# Fitting an antibody to a ribonuclease P protein

How can an antibody grip a surface crowded with arginine and lysine? Their charged tips need water or polar partners, while the nonpolar side chains among them need a close fit. The target here is the protein component of ribonuclease P from Polyangiaceae, possibly a single domain of it. All structures and binding effects below are computed, and nothing has been measured.

Target sequence: MPRQTFTRAQRLRRRPDFLRVQEGGARVTTRHLLILIAPRPDDTTTRLGVVASRKVGCAVQRNRAKRLLREVFRRNVASFPRGVDVVVIVRPGVDELACAELEAEVQAVLPLVRKRASGKPNSSTQADPRNRSGDGRKGGP

Starting antibody Fv: VH: EVQLVESGGGLVQPGGSLRLSCEASEIIFSLNQMNWVRQAPGKGLEWVSIINTMVSSLYADSVKGRFTISRDNSKNTMYLQMNSLRAEDTAVYYCARYDLLDNKLFWGQGTLVTVSS VL: QSVLTQPPSVSAAPGQKVTISCSGSSSDFEFQMLSWYQQLPGTAPKLLIYDNDRRASGIPDRFSGSKSGTSATLGITGLQTGDEADYYCGTIDASTYGLVFGGGTKLTVL

A model of the two together, with the target as the first chain:
Amino acid sequence: MPRQTFTRAQRLRRRPDFLRVQEGGARVTTRHLLILIAPRPDDTTTRLGVVASRKVGCAVQRNRAKRLLREVFRRNVASFPRGVDVVVIVRPGVDELACAELEAEVQAVLPLVRKRASGKPNSSTQADPRNRSGDGRKGGP
Amino acid sequence: EVQLVESGGGLVQPGGSLRLSCEASEIIFSLNQMNWVRQAPGKGLEWVSIINTMVSSLYADSVKGRFTISRDNSKNTMYLQMNSLRAEDTAVYYCARYDLLDNKLFWGQGTLVTVSS
Amino acid sequence: QSVLTQPPSVSAAPGQKVTISCSGSSSDFEFQMLSWYQQLPGTAPKLLIYDNDRRASGIPDRFSGSKSGTSATLGITGLQTGDEADYYCGTIDASTYGLVFGGGTKLTVL
């Protein structure tokens, strides 16, 4: 996950990737993080995207938060589920944390993150008909 | 702050249908989820349904198969189509916007639905 | 589905302190962020507390929240007759992502 995760996870600036994970993914909220997890179609690797809005602070503070989260992810990669996209949106106050505090916050919720990513569909009991993928032939023969 | 205004409540007979609307004063962006929450007279709050910005909708078991949530982004409006109404569906129905990042829920003022013979 | 349990009622005299508890049945509760809502008679619910312990805008500091383990508490000091209302705790269901509310607690100011 080291090289490919950083490259692809940093590219979650693209709106369709962000929206897919936000809309279809499991959610884990902590004091300073909103963690979103969605399965990948190819499921061979796990990617990380980090999002920091202006609510977090200036560009230096936002880039620091992203750097720290990438390091925390890399150190804990074995504890993250395989074959998922993970988007972490930082919440206000993250700029006040030391690296160890941020790592502890992530580690505390990793069991829940793994549980939520265990492969069960859990977000919808009824799909919106306008949201069917493809040309609708999935429901045909 | 985004204001939410519900409409479409009223008196309807059991087995009937009603369509609720929730109009937002501003465009609702991603990281927001729109919900319906109801409150029967003298009772607590009960979540009914949620719709995301893209695709997924979810329903409480008590309304599944009878209610359909939808949205029209061009009008900043969410809808709840209620079919096969029952007396136990009598409630004030609130539109509620959940901001995932701020972790805050914002409420409309509600619209009353009465299901009675 | 998660269940949030609150006492059905509490009471205290004006000027006094009251606490309202909220306990969760799910093992996920300790990881979930909790909110509190005030509902005055005949009105929509209003956000009091979010993120376990943060006051919403305009909420006086005599309202406080805390959460530990499987339990959470709303504290109200300096009770006023205008605090007489129903109070709900709420969170997001970990499995369904739907909203979950406690059964509500009626506060009577005697």
């Amino acid at each position: 996950m080291p090289r490919q995760t950083f490259t692809r996870a940093q590219r979650l600036r693209r709106r369709p990737d962000f929206l897919r994970v936000q809309e279809g993914g499991a959610r884990v909220t902590t004091r300073h993080l909103l963690i979103l997890i969605a399965p990948r179609p190819d499921d061979t690797t796990t990617r990380l995207g980090v999002v920091a809005s202006r609510k977090v602070g200036c560009a230096v503070q936002r880039n620091r938060a992203k750097r720290l989260l990438r390091e925390v992810f890399r150190r804990n990669v074995a504890s993250f589920p395989r074959g998922v996209d993970v988007v972490v949106i930082v919440r206000p106050g993250v700029d006040e944390l030391a690296c160890a505090e941020l790592e502890a916050e992530v580690q505390a919720v990793l069991p829940l993150v793994r549980k939520r990513a265990s492969g069960k569909p859990n977000s919808s009991t009824q799909a919106d008909p306008r949201n069917r993928s493809g040309d609708g032939r999935k429901g045909g023969p | 702050e985004v204001q939410l205004v519900e409409s479409g409540g009223g008196l309807v007979q059991p087995g009937g249908s009603l369509r609720l609307s929730c109009e937002a004063s501003e465009i609702i962006f991603s990281l927001n989820q729109m919900n319906w929450v109801r409150q029967a007279p003298g009772k607590g709050l009960e979540w009914v349904s949620i719709i995301n910005t893209m695709v997924s909708s979810l329903y409480a078991d008590s309304v599944k198969g009878r209610f359909t949530i939808s949205r029209d982004n061009s009008k900043n409006t969410m809808y709840l189509q209620m079919n096969s109404l029952r007396a136990e569906d009598t409630a004030v129905y609130y539109c509620a916007r959940y901001d995932l990042l701020d972790n805050k829920l914002f409420w409309g003022q509600g619209t009353l639905v009465t299901v009675s013979s | 589905q998660s269940v949030l349990t609150q006492p059905p009622s509490v009471s205290a005299a004006p000027g006094q302190k009251v606490t309202i508890s909220c306990s969760g049945s799910s093992s996920d509760f300790e990881f979930q962020m909790l909110s509190w809502y005030q509902q005055l008679p005949g009105t929509a619910p209003k956000l009091l507390i979010y993120d376990n312990d943060r006051r919403a805008s305009g909420i006086p500091d005599r309202f406080s929240g805390s959460k530990s383990g499987t339990s959470a508490t709303l504290g109200i000091t300096g009770l006023q007759t205008g605090d007489e209302a129903d109070y709900y705790c709420g969170t997001i269901d970990a499995s369904t992502y739907g909203l979950v509310f406690g059964g509500g607690t009626k506060l009577t100011v005697l």

Numbering runs sequentially along each chain. Antibody residues are marked heavy-chain or light-chain, and all others belong to the target. Each mutant is made from, and compared with, the best design so far, called the reference.

## The nonpolar patches and their rim

Q: What do heavy-chain L31F and L58D with light-chain F31Y do to the starting design?

A: Predicted binding is stronger, and this mutant becomes the reference. In CDR-H1, heavy-chain Leu31 touches only the target's Ile89, whereas phenylalanine also reaches Gln22 and Val51. Light-chain Tyr31 keeps Leu112 and adds Val109. Heavy-chain Asp58 gives up the leucine's contact with Ser123 and Ser124. Broader nonpolar coverage plausibly helps, but the pose also shifts, bringing heavy-chain Asp99 into a salt bridge with Lys55, so no edit can take sole credit.

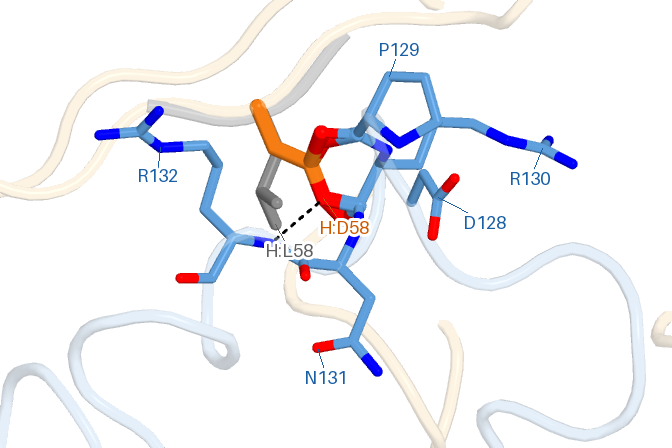
Heavy-chain L58D near target residues Asp128 to Arg132, with the old binder overlaid on the new pose, the old side chain gray, the new one orange and the target blue. The close-ups each come from a single predicted structure, whose polar contacts are dashed; a bond that most other predictions lack is treated as absent in the text.

Q: What follows from heavy-chain F31N and T53I with light-chain Y31H?

A: The set is predicted to impair binding. Heavy-chain Asn31 has no lasting contact, and light-chain His31 keeps Leu112 but loses Val109. Heavy-chain Ile53 gains a backbone hydrogen bond to Glu23, which apparently cannot offset smaller, more polar residues on both patches.

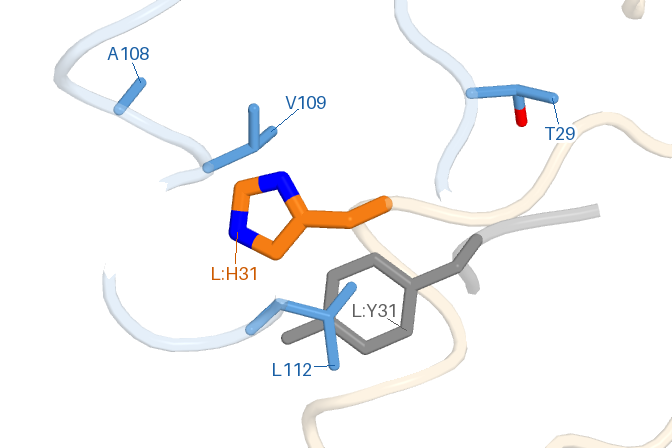
Light-chain Y31H with the target's Thr29, Val109 and Leu112.

Q: And heavy-chain T53I paired with light-chain A94D?

A: This pair is predicted to be helpful and is carried forward in the new reference. Heavy-chain Thr53 only grazes Glu23, while isoleucine hydrogen-bonds to it through the backbone and lies against Gln22. In CDR-L3, light-chain Ala94 hardly reaches Arg116, while aspartate forms salt bridges with both Arg27 and Arg116. A carboxylate suits this positive spot, though either edit could supply the gain.

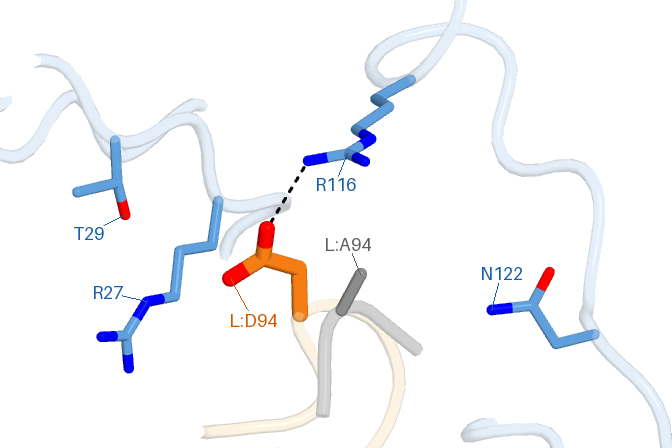
Light-chain A94D with the target's Arg27 and Arg116.

## CDR-H3 and the target's strands

Q: How does CDR-H3 respond to heavy-chain Y98R, L100V and L101T?

A: Predicted binding is much weaker. Heavy-chain Tyr98 hydrogen-bonds to Arg27 and Arg91, but arginine finds no stable partner and may be repelled. Heavy-chain Val100 retains Leu34 while losing Ile89 and the backbone bond to Arg91. Heavy-chain Thr101 moves from Ser53 and Lys55 to Ile89, and light-chain Asp94 loses its bridge to Arg27.

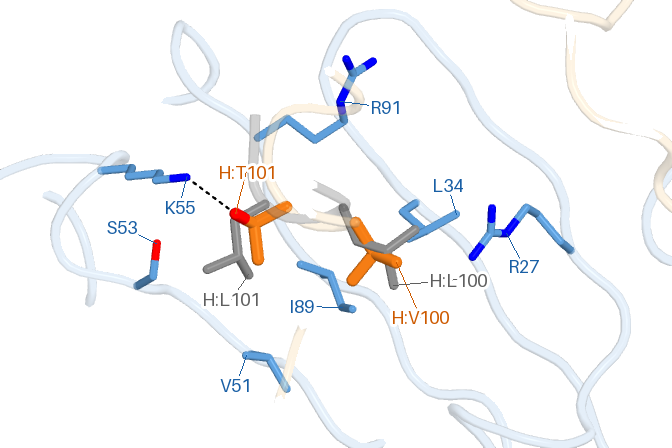
Heavy-chain L101T and L100V with the target's Leu34, Lys55, Ile89 and Arg91.

Q: What about heavy-chain Q33E and L101I?

A: They are predicted to be harmless, with no clear gain, so the reference stays. Heavy-chain Glu33 turns a marginal contact with Arg27 into a salt bridge, and heavy-chain Ile101 trades Ser53 and Lys55 for Ile89 and Arg91. Packing on Val51, Gln22 and Glu23 is lost elsewhere, perhaps cancelling the benefit.

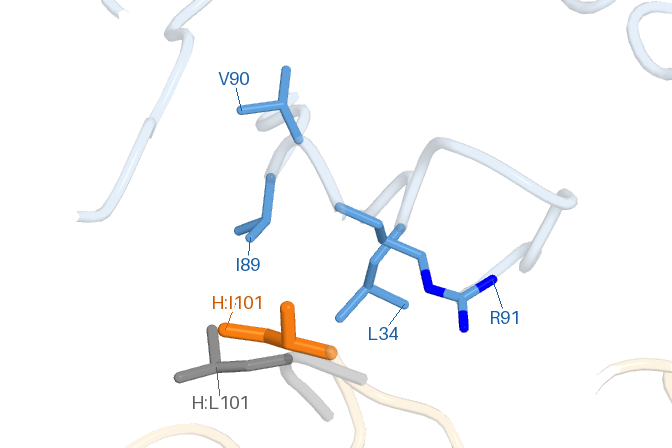
Heavy-chain L101I with the target's Ile89 and Arg91, the old binder overlaid on the new pose.

## The light-chain loops and their neighbours

Q: What happens with light-chain M33L and I92F?

A: These edits are predicted to be harmful. Light-chain Met33 lies along Thr29, Thr30 and Arg31, while the shorter, branched leucine keeps only Thr30. Light-chain Phe92 rests on Arg27 as isoleucine does, so its bulk adds no partner. Methionine's reach and flexibility may suit this stretch better.

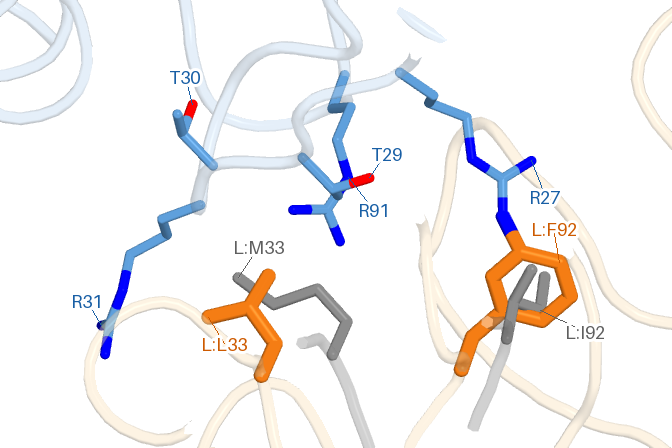
Light-chain M33L and I92F with the target's Arg27, Thr29, Thr30 and Arg31.

Q: How do light-chain D28E and Y97K fare?

A: Predicted binding is weaker. Light-chain Glu28 preserves the bridge to Arg116, and light-chain Lys97 still hydrogen-bonds to the Gly25 backbone and lies against Arg27. These local contacts do not explain the result. The shifted pose, which costs CDR-H2 contacts with Gln22 and Glu23, may.

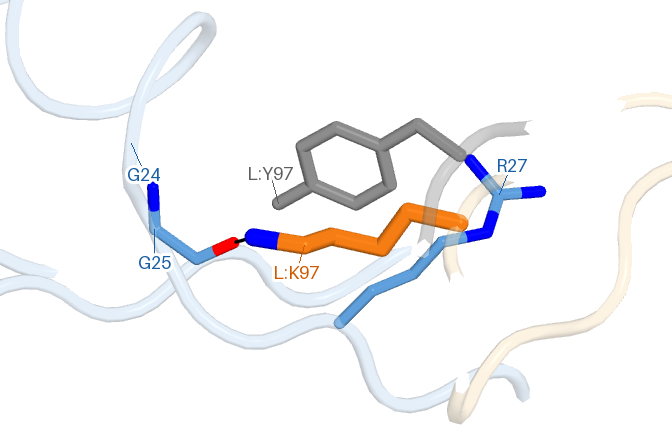
Light-chain Y97K with the target's Gly25 and Arg27, the old binder overlaid on the new pose.

Q: What if light-chain Y97K comes with heavy-chain S57T and D58K instead?

A: Predicted binding is about the same, and the reference is retained. Neither heavy-chain position holds the target before or after, even with a charge reversal. Light-chain Lys97 leaves Arg27 but keeps the bond to Gly25. Lysine can therefore be tolerated here, and is unlikely to explain the previous loss alone.

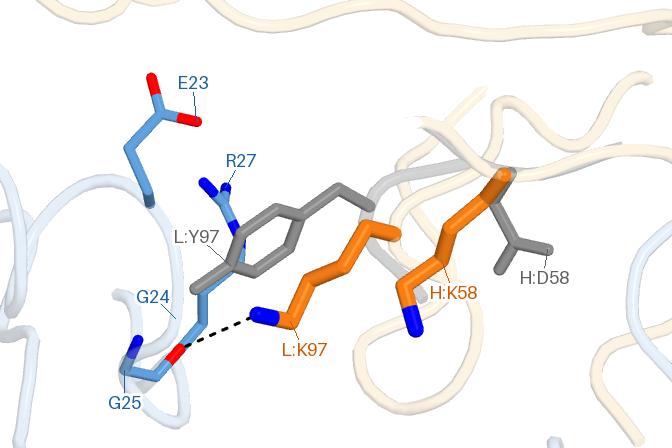
Light-chain Y97K and heavy-chain D58K with the target's Glu23, Gly25 and Arg27, the old binder overlaid on the new pose.

Q: What is the effect of heavy-chain L100V with light-chain D28K?

A: The pair is predicted to impair binding. Light-chain Lys28 replaces the Arg116 salt bridge with a positive charge near Lys115, a likely repulsion. Heavy-chain Val100 touches Arg27 and Leu34 but again lacks Ile89 and the Arg91 bond. The antibody adopts a different pose, making blame hard to assign.

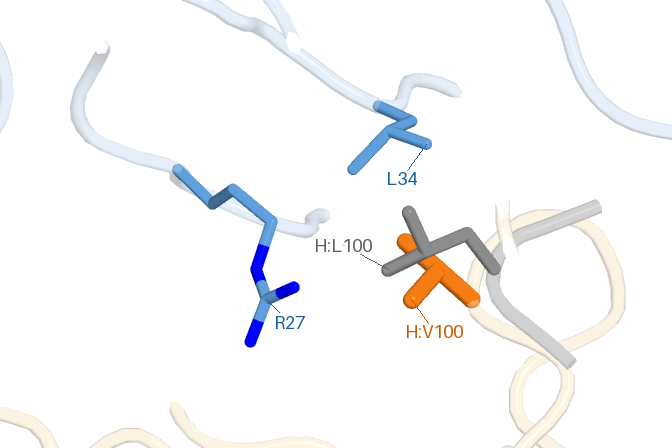
Heavy-chain L100V with the target's Arg27 and Leu34, the old binder overlaid on the new pose.

Q: Where do heavy-chain D102H and light-chain Y97L lead?

A: They lead to weaker predicted binding. Heavy-chain His102 contacts Arg91 and Pro92, but the aspartate's bridge to Lys55 is gone. Light-chain Leu97 has no hydroxyl to offer Gly25, and instead touches Ser123 and bonds to Arg27 through the backbone. The new contacts seem a poor exchange, especially as CDR-H2 also loses bonds to Glu23.

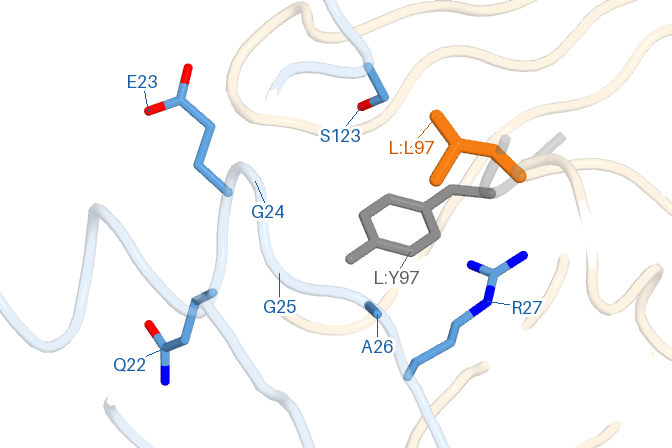
Light-chain Y97L with the target's Gly25, Arg27 and Ser123.

## CDR-H2 and the helix around Glu23

Q: What do heavy-chain V55G, S56G and L100I do?

A: Together they are predicted to be harmful. Heavy-chain Val55 has little contact to lose, but heavy-chain Ser56 bonds to Glu23 through both side chain and backbone. With adjacent glycines, which may loosen the loop, those bonds and neighbouring ones vanish. Heavy-chain Ile100, like valine, misses Ile89 and Arg91, suggesting that a β-branched residue fits less well than leucine.

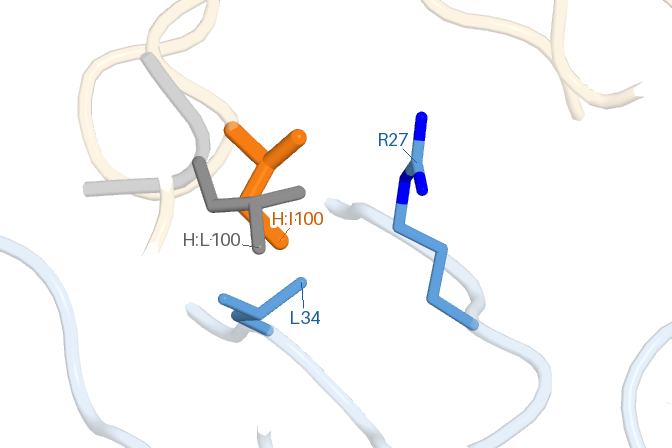
Heavy-chain L100I with the target's Arg27 and Leu34, the old binder overlaid on the new pose.

Q: And heavy-chain S30M with I53R?

A: Predicted binding weakens. Heavy-chain Met30 exchanges the serine's hydrogen bond to Arg15 for packing on Leu19 and Gln22, while heavy-chain Met54 loses Leu19. Heavy-chain Arg53 makes no persistent contact despite the nearby acidic Glu23. Compact packing appears to serve this position better than an opposite charge.

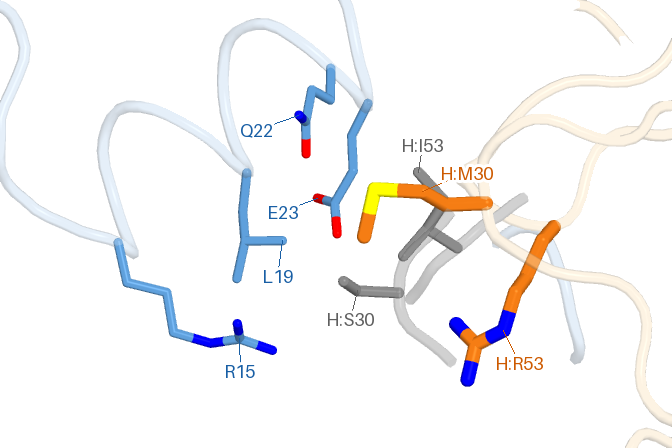
Heavy-chain I53R and S30M with the target's Arg15, Leu19, Gln22 and Glu23.

## CDR-H1 and the surface around Val51

Q: What comes of heavy-chain F31D and D102T with light-chain R54P?

A: They are predicted to impair binding severely. Heavy-chain Asp31 abandons Gln22, Val51 and Ile89 to pair with Lys55, whose bridge to heavy-chain position 102 is lost as threonine bonds to Arg91 instead. Light-chain Pro54 removes a like charge near Arg31, but also a hydrogen bond to the Pro92 backbone. A relocated salt bridge probably cannot replace aromatic packing.

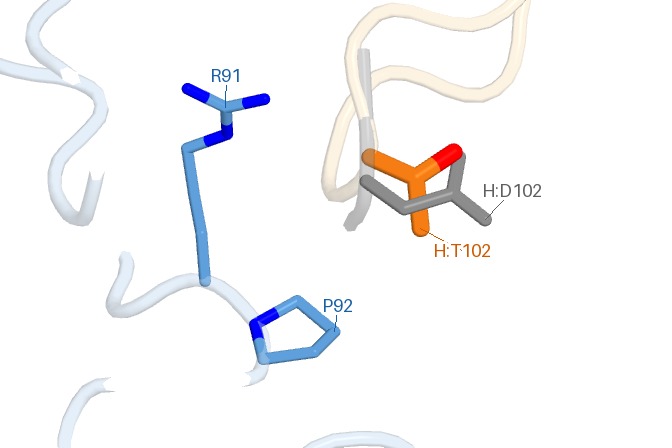
Heavy-chain D102T with the target's Arg91 and Pro92, the old binder overlaid on the new pose.

Q: How do heavy-chain F31Y and Y59E compare with the reference?

A: Predicted binding is essentially unchanged, so neither edit is kept. Heavy-chain Tyr31 covers Gln22, Val51 and Ile89 just as phenylalanine does, suggesting that the ring is what matters. Heavy-chain position 59 has no regular contact as either residue.

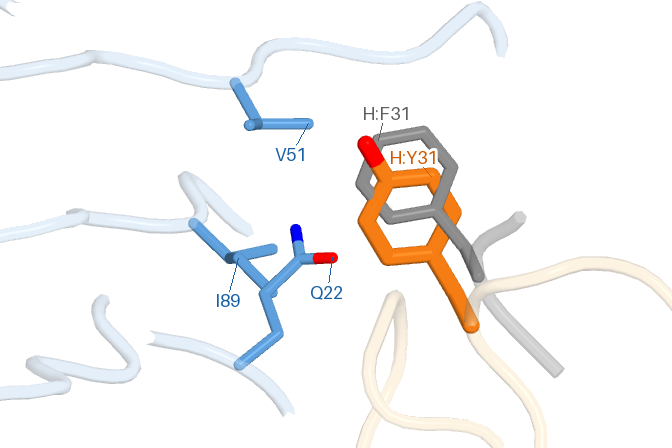
Heavy-chain F31Y with the target's Gln22, Val51 and Ile89.

Q: What about heavy-chain F31N and S57T with light-chain I92T?

A: This mutant's predicted binding is weaker. Heavy-chain Asn31 again leaves its patch uncovered, and light-chain Thr92 loses the isoleucine's packing on Arg27. Heavy-chain Thr57 remains out of contact, so the lost packing is the likelier cause.

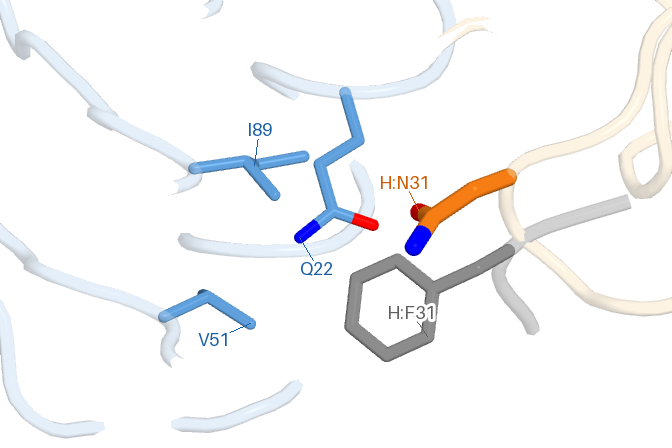
Heavy-chain F31N with the target's Gln22, Val51 and Ile89.

Q: What results from heavy-chain F31S and D99T with light-chain D53V?

A: The set is predicted to be very harmful. It removes the ring over Val51 and Ile89, the heavy-chain bridge to Lys55 and the light-chain bridge to Arg31. No reliable pose emerges, so the new contacts cannot be described.

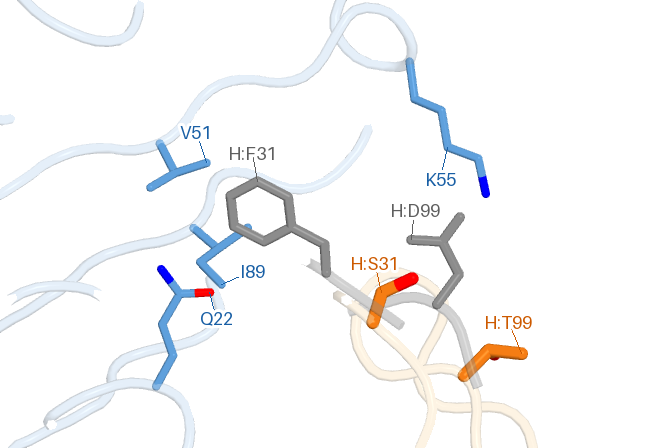
Heavy-chain F31S and D99T with the target's Gln22, Val51, Lys55 and Ile89.

## The whole interface

The best design carries heavy-chain L31F, T53I and L58D with light-chain F31Y and A94D. Its predicted binding is stronger than the starting design's, and its modelled interface is moderately confident.

Final sequence: VH: EVQLVESGGGLVQPGGSLRLSCEASEIIFSFNQMNWVRQAPGKGLEWVSIINIMVSSDYADSVKGRFTISRDNSKNTMYLQMNSLRAEDTAVYYCARYDLLDNKLFWGQGTLVTVSS VL: QSVLTQPPSVSAAPGQKVTISCSGSSSDFEYQMLSWYQQLPGTAPKLLIYDNDRRASGIPDRFSGSKSGTSATLGITGLQTGDEADYYCGTIDDSTYGLVFGGGTKLTVL

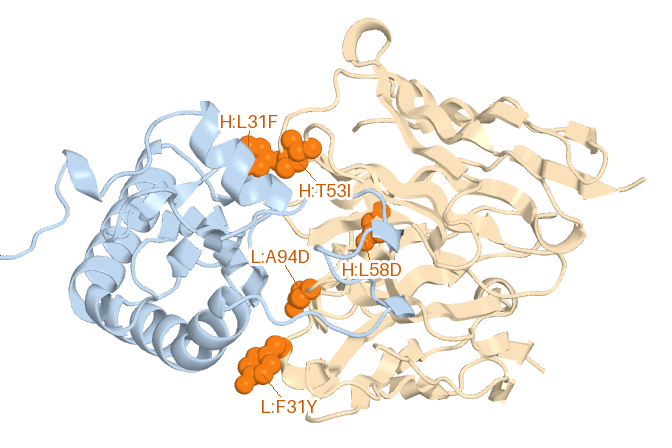
The final complex, with the target pale blue, the binder pale orange and side chains changed from the start as orange spheres.

Because the edits come in groups and poses shift, single-position lessons are inferences. The predictions favor an aromatic ring at heavy-chain 31 over Gln22, Val51 and Ile89, leucine at heavy-chain 100 on Leu34 and Ile89, and tyrosine at light-chain 31 on Val109 and Leu112. Heavy-chain Ile53 and Ser56 suit the helix at Gln22 and Glu23, while light-chain Met33 suits Thr29 to Arg31.

For the target's positive charges, they favor aspartates at light-chain 94 for Arg27 and Arg116, light-chain 28 for Arg116, light-chain 53 for Arg31, and heavy-chain 99 and 102 for Lys55. Heavy-chain Tyr98 adds hydrogen bonds to Arg27 and Arg91, and heavy-chain positions 57 to 59 appear tolerant.

They disfavor small polar residues at heavy-chain 31, β-branching at heavy-chain 100, paired glycines at heavy-chain 55 and 56, and positive charges at heavy-chain 53 or 98 or light-chain 28.